The target is RuvA, a subunit of the Holliday junction branch migration complex, from Leptospira biflexa serovar Patoc.

Target sequence: MIASLRGKLLQLEIDRLVVEVSGVGYEVMIPFPLHLECKDKLNTEIYIHTFHSITDRGQRLFGFGSKKDRESFELIKSLHGIGELTALKILSFFQADDLYQIAKADDKKTLEKIPKVKGKTSEKILFEIKQNLKKFEMFLNEGTTESSFVDRETDLATLALIQLGFDEKSATKQVADAKKLNPGLSASDIVKQVITGTR

Starting minibinder: GRAARRRKIKSQLRRLQRLILTLPYELEDFLANSAGMDGGEFRRQKSDFEITISKLKGAYDRLKRKYDALQ

Computed backbone of the complex, before any changes:
């Protein structure tokens, strides 16, 4: 079983990478946080923790930036009716401690931010996390803020603009102006509109 | 202190990360539903997605470096 890979990053896509180890290229499925960590590391050495999936349908490698993230994947994948690709998608949007808080608050709406996770699918996932809540507790850190991940779209847009170099007053004003003109805008719409000057 | 500041920045990184991830899916939906759109409008809207994604990834990297510096 392959538990880790150290080698040259040859390719990087949103959901996978290729790492070369002694002339062998390994394709590894990855969560989005790891994609972001690797974006500037093309053709450099990386080290990743792997889960080697062997099933009747074939083999896949799943890769993580830490042992803790791999353990999170293994926990999520172990939930009834949740497959490897679904578990990877969930971990791309929410870490295990986020999922604990979502489940404890019965926050279906936040869970549904994951693409194609709505209706019965979101209910099933939420139910399974709630039934296994004790297992998720090991991922909690001291000082984890309650419900801080549940964000008003305006607060998220303001944060994004500040990180893009807008001062706080300008970011707040731009967000308020956009929402006033179109109250239904998401954070991504607001940011895109402000950055590109789109009305 | 330093520990509280690190936790705040970590929260901000997670929030930005989720925002950045939604944009490629929105772009995919745009591409899938753009049949019949004016070519100029198509190129402009596609470019708007691409610019926004690129800039937000840069902002994430800068914030991540601040986080790592507080280790």
């Amino acid at each position: 079983m392959i538990a880790s890979l150290r080698g040259k990053l040859l390719q990087l896509e949103i959901d996978r990478l290729v790492v070369e180890v002694s002339g062998v290229g390994y394709e590894v499925m990855i969560p989005f946080p790891l994609h972001l960590e690797c974006k500037d590391k093309l053709n450099t050495e990386i080290y990743i923790h792997t889960f080697h999936s062997i099933t009747d349908r074939g083999q896949r490698l799943f890769g993580f930036g830490s042992k803790k993230d791999r353990e999170s994947f293994e926990l999520i994948k172990s939930l009834h009716g949740i497959g490897e690709l679904t578990a990877l998608k969930i971990l791309s949007f929410f870490q295990a401690d986020d999922l604990y808080q979502i489940a404890k608050a019965d926050d279906k709406k936040t869970l549904e931010k994951i693409p194609k996770v709505k209706g019965k699918t979101s209910e099933k996932i939420l139910f399974e996390i709630k039934q296994n809540l004790k297992k998720f507790e090991m991922f909690l850190n001291e000082g984890t803020t309650e419900s801080s991940f549940v964000d008003r779209e305006t607060d998220l847009a303001t944060l994004a603009l500040i990180q893009l170099g807008f001062d706080e007053k300008s970011a707040t004003k731009q967000v308020a102006d956009a929402k006033k003109l179109n109250p239904g805008l998401s954070a991504s719409d607001i940011v895109k509109q402000v950055i590109t000057g789109t009305r | 202190g330093r520990a509280a500041r690190r936790r705040k920045i970590k929260s901000q990184l997670r929030r930005l990360q989720r925002l950045i991830l939604t944009l490629p899916y929105e772009l995919e939906d745009f591409l899938a539903n753009s049949a019949g759109m004016d070519g100029g409008e198509f190129r402009r809207q596609k470019s708007d997605f691409e610019i926004t994604i690129s800039k937000l990834k840069g902002a994430y990297d800068r914030l991540k470096r601040k986080y790592d510096a507080l280790q």

All structures and binding effects here are computed predictions, and none has been measured.

Step 1 makes the binder swaps Gln17Arg/Ile51Thr and ranks about level with the start. Gln17, on the first helix, lies against target Phe32, Pro33 and Leu36. Arginine keeps only Pro33 of these and hydrogen bonds to target Gln95, which binder Arg14 releases, so the changes may cancel. On the second helix, Ile51 only grazes target Ile195, and threonine finds no lasting partner. The start remains the working design.

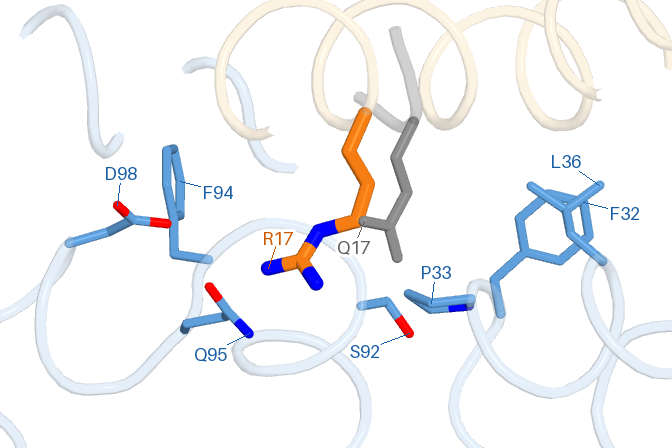
Gln17Arg, with the old side chain gray, the new one orange, and target residues including Phe32, Pro33, Leu36 and Gln95 blue. Only one of the repeated predictions is pictured each time, with dashes for its possible hydrogen bonds; some don't hold up in repeat predictions, and the text doesn't count them.

Step 2, Gln17Arg/Thr22Arg, ranks slightly better. Arg17 now touches target Phe32 and Pro33 and hydrogen bonds to the backbone of target Phe93. Where Thr22 hardly reached the target, Arg22 rests on Phe93 and forms a salt bridge with target Glu153, although nearby target Lys113 may repel it. The longer reach plausibly helps, but neither swap is tested alone. Both enter the working design.

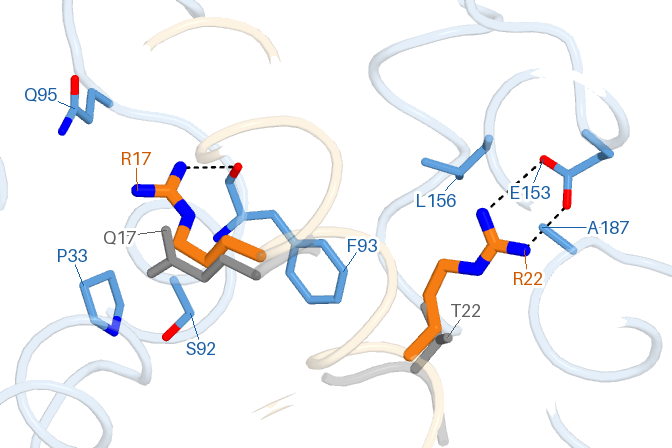
Gln17Arg/Thr22Arg among target residues including Pro33, Phe93 and Glu153.

With Arg15Ile/Arg44His, step 3 is a far poorer predicted binder. Arg15 had paired with target Asp151 and leaned on target Leu159, while Arg44 had no regular partner. Losing the salt bridge may contribute, but the variant cannot be placed reliably on the target, so there are no new contacts to confirm this. Both swaps are dropped.

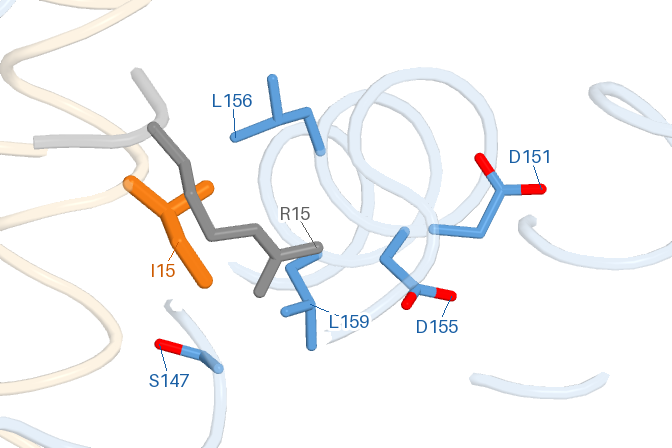
Arg15Ile beside target Asp151, Asp155, Leu156 and Leu159.

Step 4, Arg17Glu/Leu21Val, is probably inferior by the score. Glu17 loses the backbone hydrogen bond and brings a negative charge close to target Glu37. Leu21 had covered target Phe32, Ser92 and Phe93, whereas the shorter valine meets target Pro33 and Ser92 and neither ring. The salt bridges from binder Arg14 to target Asp97 and Asp98, and from binder Arg15 to target Asp151, also break. Repulsion and thinner packing could both matter, and the working design stands.

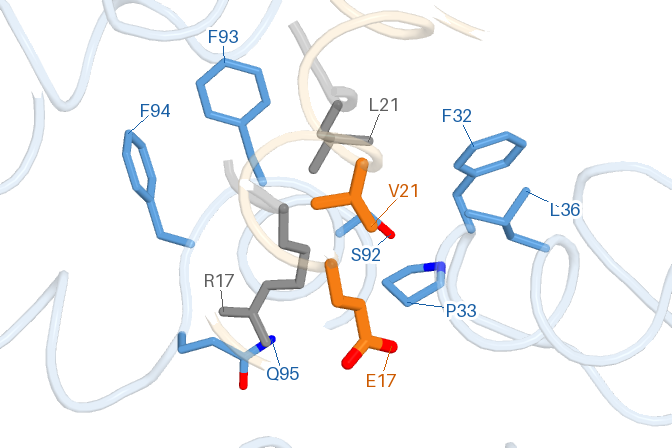
Arg17Glu/Leu21Val with target residues including Phe32, Pro33, Ser92 and Phe93.

In step 5, Gln12Tyr is predicted to bind more weakly. Both side chains touch target Leu159, but with tyrosine the binder shifts, and its Arg14 trades target Asp97 and Asp98 for target Glu37. The ring may be too bulky for the original arrangement. Gln12 stays.

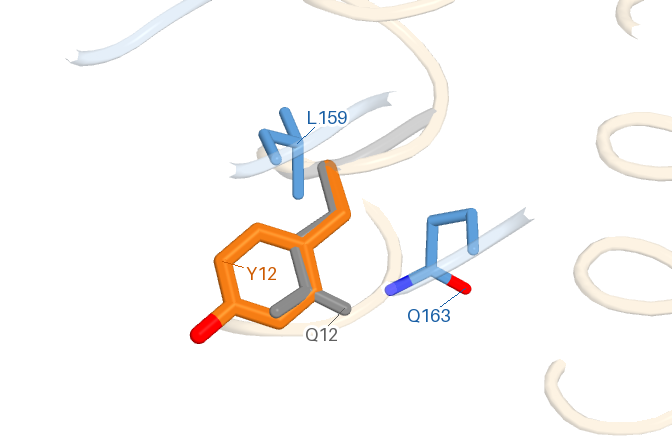
Gln12Tyr near target Leu159 and Gln163, with the old binder laid onto the new pose.

The modelled interface deteriorates sharply with step 6, Ala59Leu. This second-helix alanine fits against target Gln163 and Leu164, and the leucine variant has no dependable binding position. The likely reading is that the surfaces meet too closely here for much more than a methyl group. Alanine is retained.

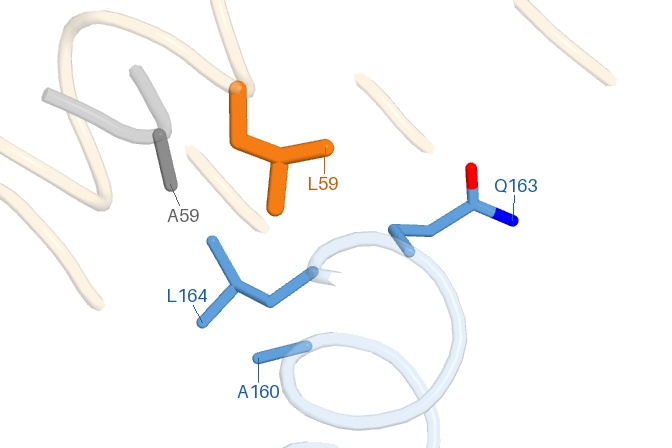
Ala59Leu facing target Ala160, Gln163 and Leu164.

Step 7, Arg17Glu/Arg22Thr, ranks worse. Glu17 touches target Pro33 and Leu36 but again sits near target Glu37. Thr22 contacts target Lys113 and cannot replace the bridge to target Glu153. As in step 4, binder Arg14 and Arg15 lose their original aspartate partners, which suggests that an acid at position 17 unsettles this helix. Neither swap is kept.

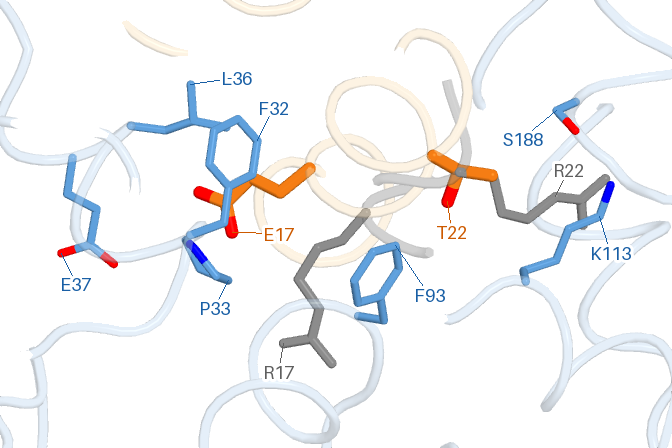
Arg17Glu/Arg22Thr with target residues including Pro33, Leu36, Glu37 and Lys113.

Tyr25Asp/Lys55Leu, step 8, is far inferior by the score. Tyr25 had lain against target Lys89, Phe93 and Pro115, and Lys55 against target Ile195. Replacing a broad ring with a small acid could cost packing, and branched leucine may fit less easily than flexible lysine. No trustworthy pose emerges, the two effects cannot be separated, and both swaps are discarded.

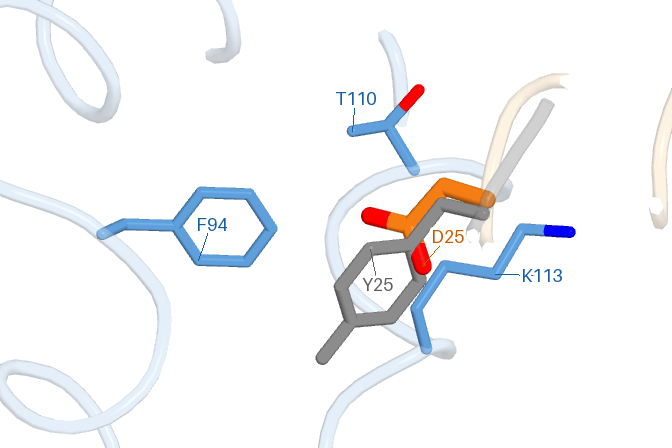
Tyr25Asp with target Phe94, Thr110 and Lys113, the old binder overlaid on the new pose.

Step 9 tries Arg17Asn/Ala59Asn and ranks far worse. Arg17 had engaged target Phe32, Pro33 and Phe93, and Ala59 target Gln163 and Leu164, but the new placement is too uncertain to read. Crowding at position 59 would agree with step 6, though Asn17 may share the cost. The working design is unchanged.

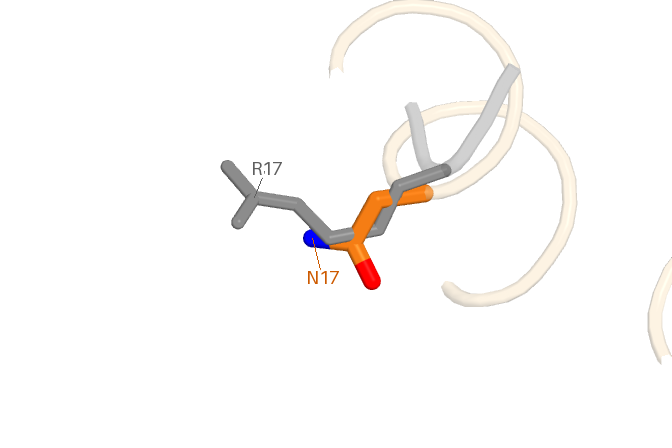
Arg17Asn with the old binder laid onto the new pose and no target residue near enough to draw.

Step 10, Leu21Tyr, is predicted to bind more tightly. Tyrosine preserves leucine's contacts with target Phe32, Ser92 and Phe93 and extends to target Pro115. Binder Tyr25 meanwhile leaves target Phe93 and gains target Lys116. Aromatic rings sit well against phenylalanine and proline, so fuller coverage of this patch is a reasonable explanation. Tyr21 joins the working design.

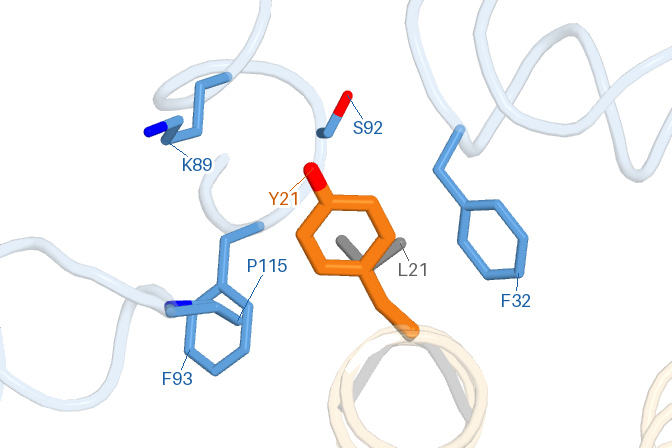
Leu21Tyr among target Phe32, Lys89, Ser92, Phe93 and Pro115.

Lys57Ala makes step 11 a far poorer predicted binder. Lys57, on the second helix, had hydrogen bonded to target His35 and run along target Leu36 and Lys39. Alanine reaches only Lys39, and binder Arg17 also slips off target Phe32 and Leu36. The long side chain seems to support packing along this target helix, and it stays.

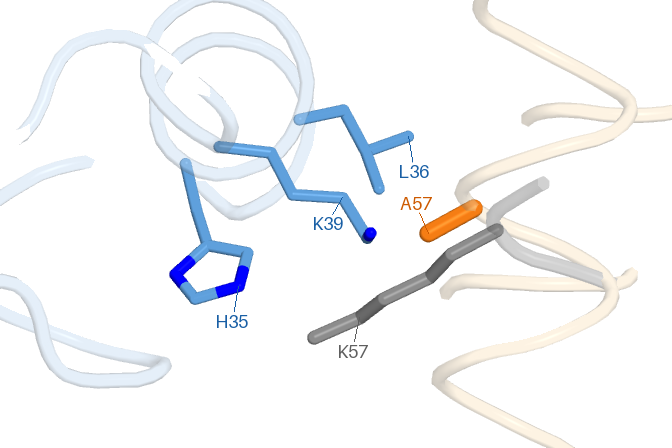
Lys57Ala opposite target His35, Leu36 and Lys39.

In step 12, Arg17Ile/Tyr21Met, the modelled interface deteriorates greatly. Ile17 holds target Pro33 and Leu36 but loses Phe32, while Met21 gives up target Pro115 and picks up Pro33. The binder moves, taking its Arg14 from target Asp97 and Asp98 to target Glu37. That displacement may matter more than the modest local changes, and either swap could cause it. Both are set aside.

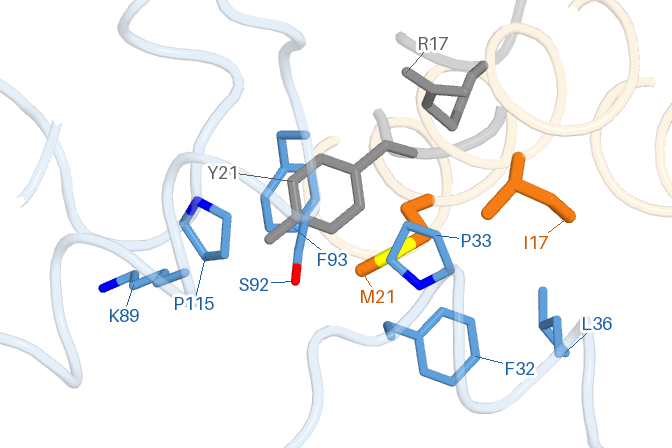
Arg17Ile/Tyr21Met with target residues including Phe32, Pro33, Leu36, Phe93 and Pro115.

Step 13, Arg14Thr/Leu16Ile, is predicted to bind far more weakly. Threonine still touches target Gln95 but, being short and neutral, cannot bridge to target Asp97 and Asp98. Leu16 had met target Ala160 and Gln163, whereas isoleucine meets target Leu159 in a shifted pose, with binder Arg15 turning from target Asp151 to Asp98. Lost charge pairing and altered branching are both plausible causes. Neither swap carries forward.

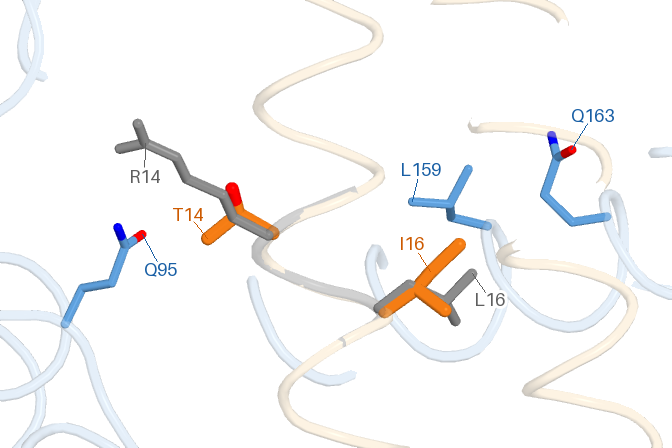
Arg14Thr/Leu16Ile near target Gln95, Leu159 and Gln163, with the old binder superposed on the new pose.

With Gly1Ser/Asp61Tyr in step 14, the modelled interface improves. Asp61 had a salt bridge to target Lys39 but lay close to target Asp40. Tyrosine removes that like-charge pairing, lies across target Leu36 and Lys39, and hydrogen bonds to the Leu36 backbone. Binder Lys64 gains a bridge to target Glu37. Binder Lys57 lets go of target His35 and Leu36, so those contacts appear dispensable in this setting. Position 1 makes no stable contact either way, leaving Tyr61 the likelier contributor, though it is not isolated. The working design takes both swaps.

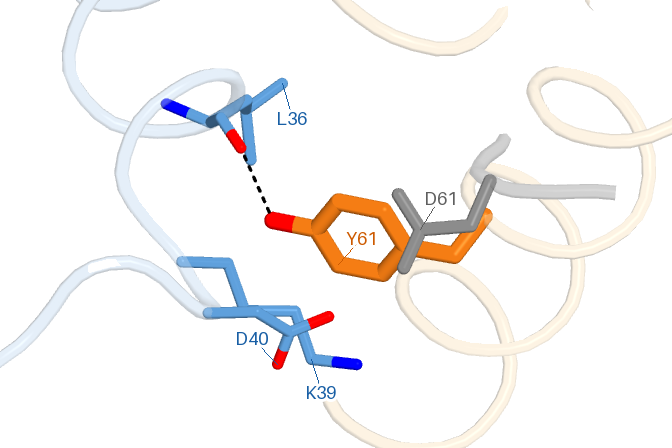
Asp61Tyr beside target Leu36, Lys39 and Asp40.

Step 15, Arg15Met/Tyr21Ala, leaves the ranking essentially unchanged. Methionine forfeits the salt bridge but stretches along target Asp151, Asp155, Leu156 and Leu159. Ala21 still touches target Phe32 and Phe93 while losing Ser92 and Pro115. Binder Arg14 loses its aspartate bridges, and binder Arg18 gains one to target Asp151. The new contacts may offset the losses, so neither Arg15 nor Tyr21 looks strictly required. The swaps are not adopted.

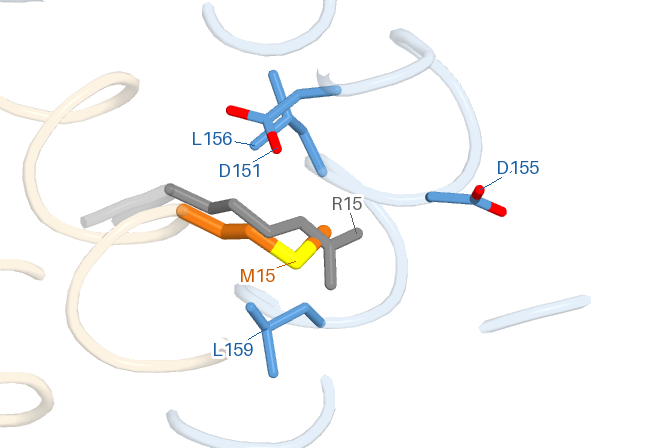
Arg15Met along target Asp151, Asp155, Leu156 and Leu159.

The best design overall is that of step 14, which carries Gly1Ser/Gln17Arg/Leu21Tyr/Thr22Arg/Asp61Tyr. It ranks far better than the start, and its interface is predicted with confidence.

Final sequence: SRAARRRKIKSQLRRLRRLIYRLPYELEDFLANSAGMDGGEFRRQKSDFEITISKLKGAYYRLKRKYDALQ

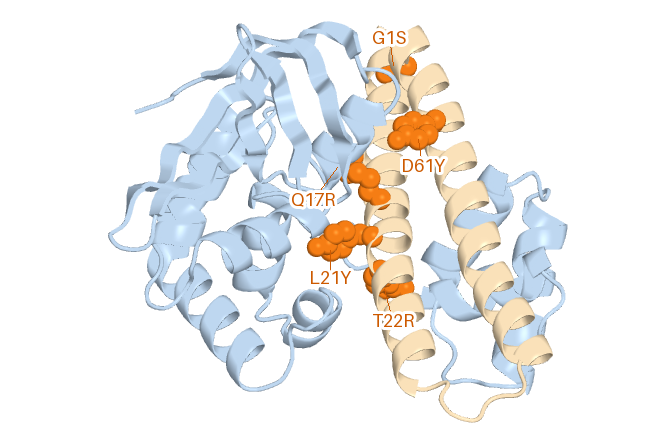
The whole final complex, with the target pale blue, the binder pale orange and side chains that differ from the start as orange spheres.

Against this target, the predictions favor two helices that combine nonpolar packing with well-placed positive charges. On the binder's first helix, tyrosine is preferred to leucine at 21, covering target Phe32, Phe93 and Pro115, although alanine is tolerated alongside Met15. Arginines at 14, 15, 18 and 22 meet target Asp97, Asp98, Asp151 and Glu153. Several poorer designs lose the original Arg14 bridges, but so does one with an unchanged ranking. Binder Leu16, Leu19 and Tyr25 supply further packing, though none is tested alone.

On the second helix, the predictions favor a small alanine at 59 against target Gln163 and Leu164, lysine over alanine at 57, and probably tyrosine at 61 against target Leu36 and Lys39. The clearest things to avoid are bulk at 59, truncation at 57 and tyrosine at 12. Paired swaps also caution against an acid at 17 near target Glu37 and, less directly, against a small acid at 25 or β-branched residues at 14 to 17.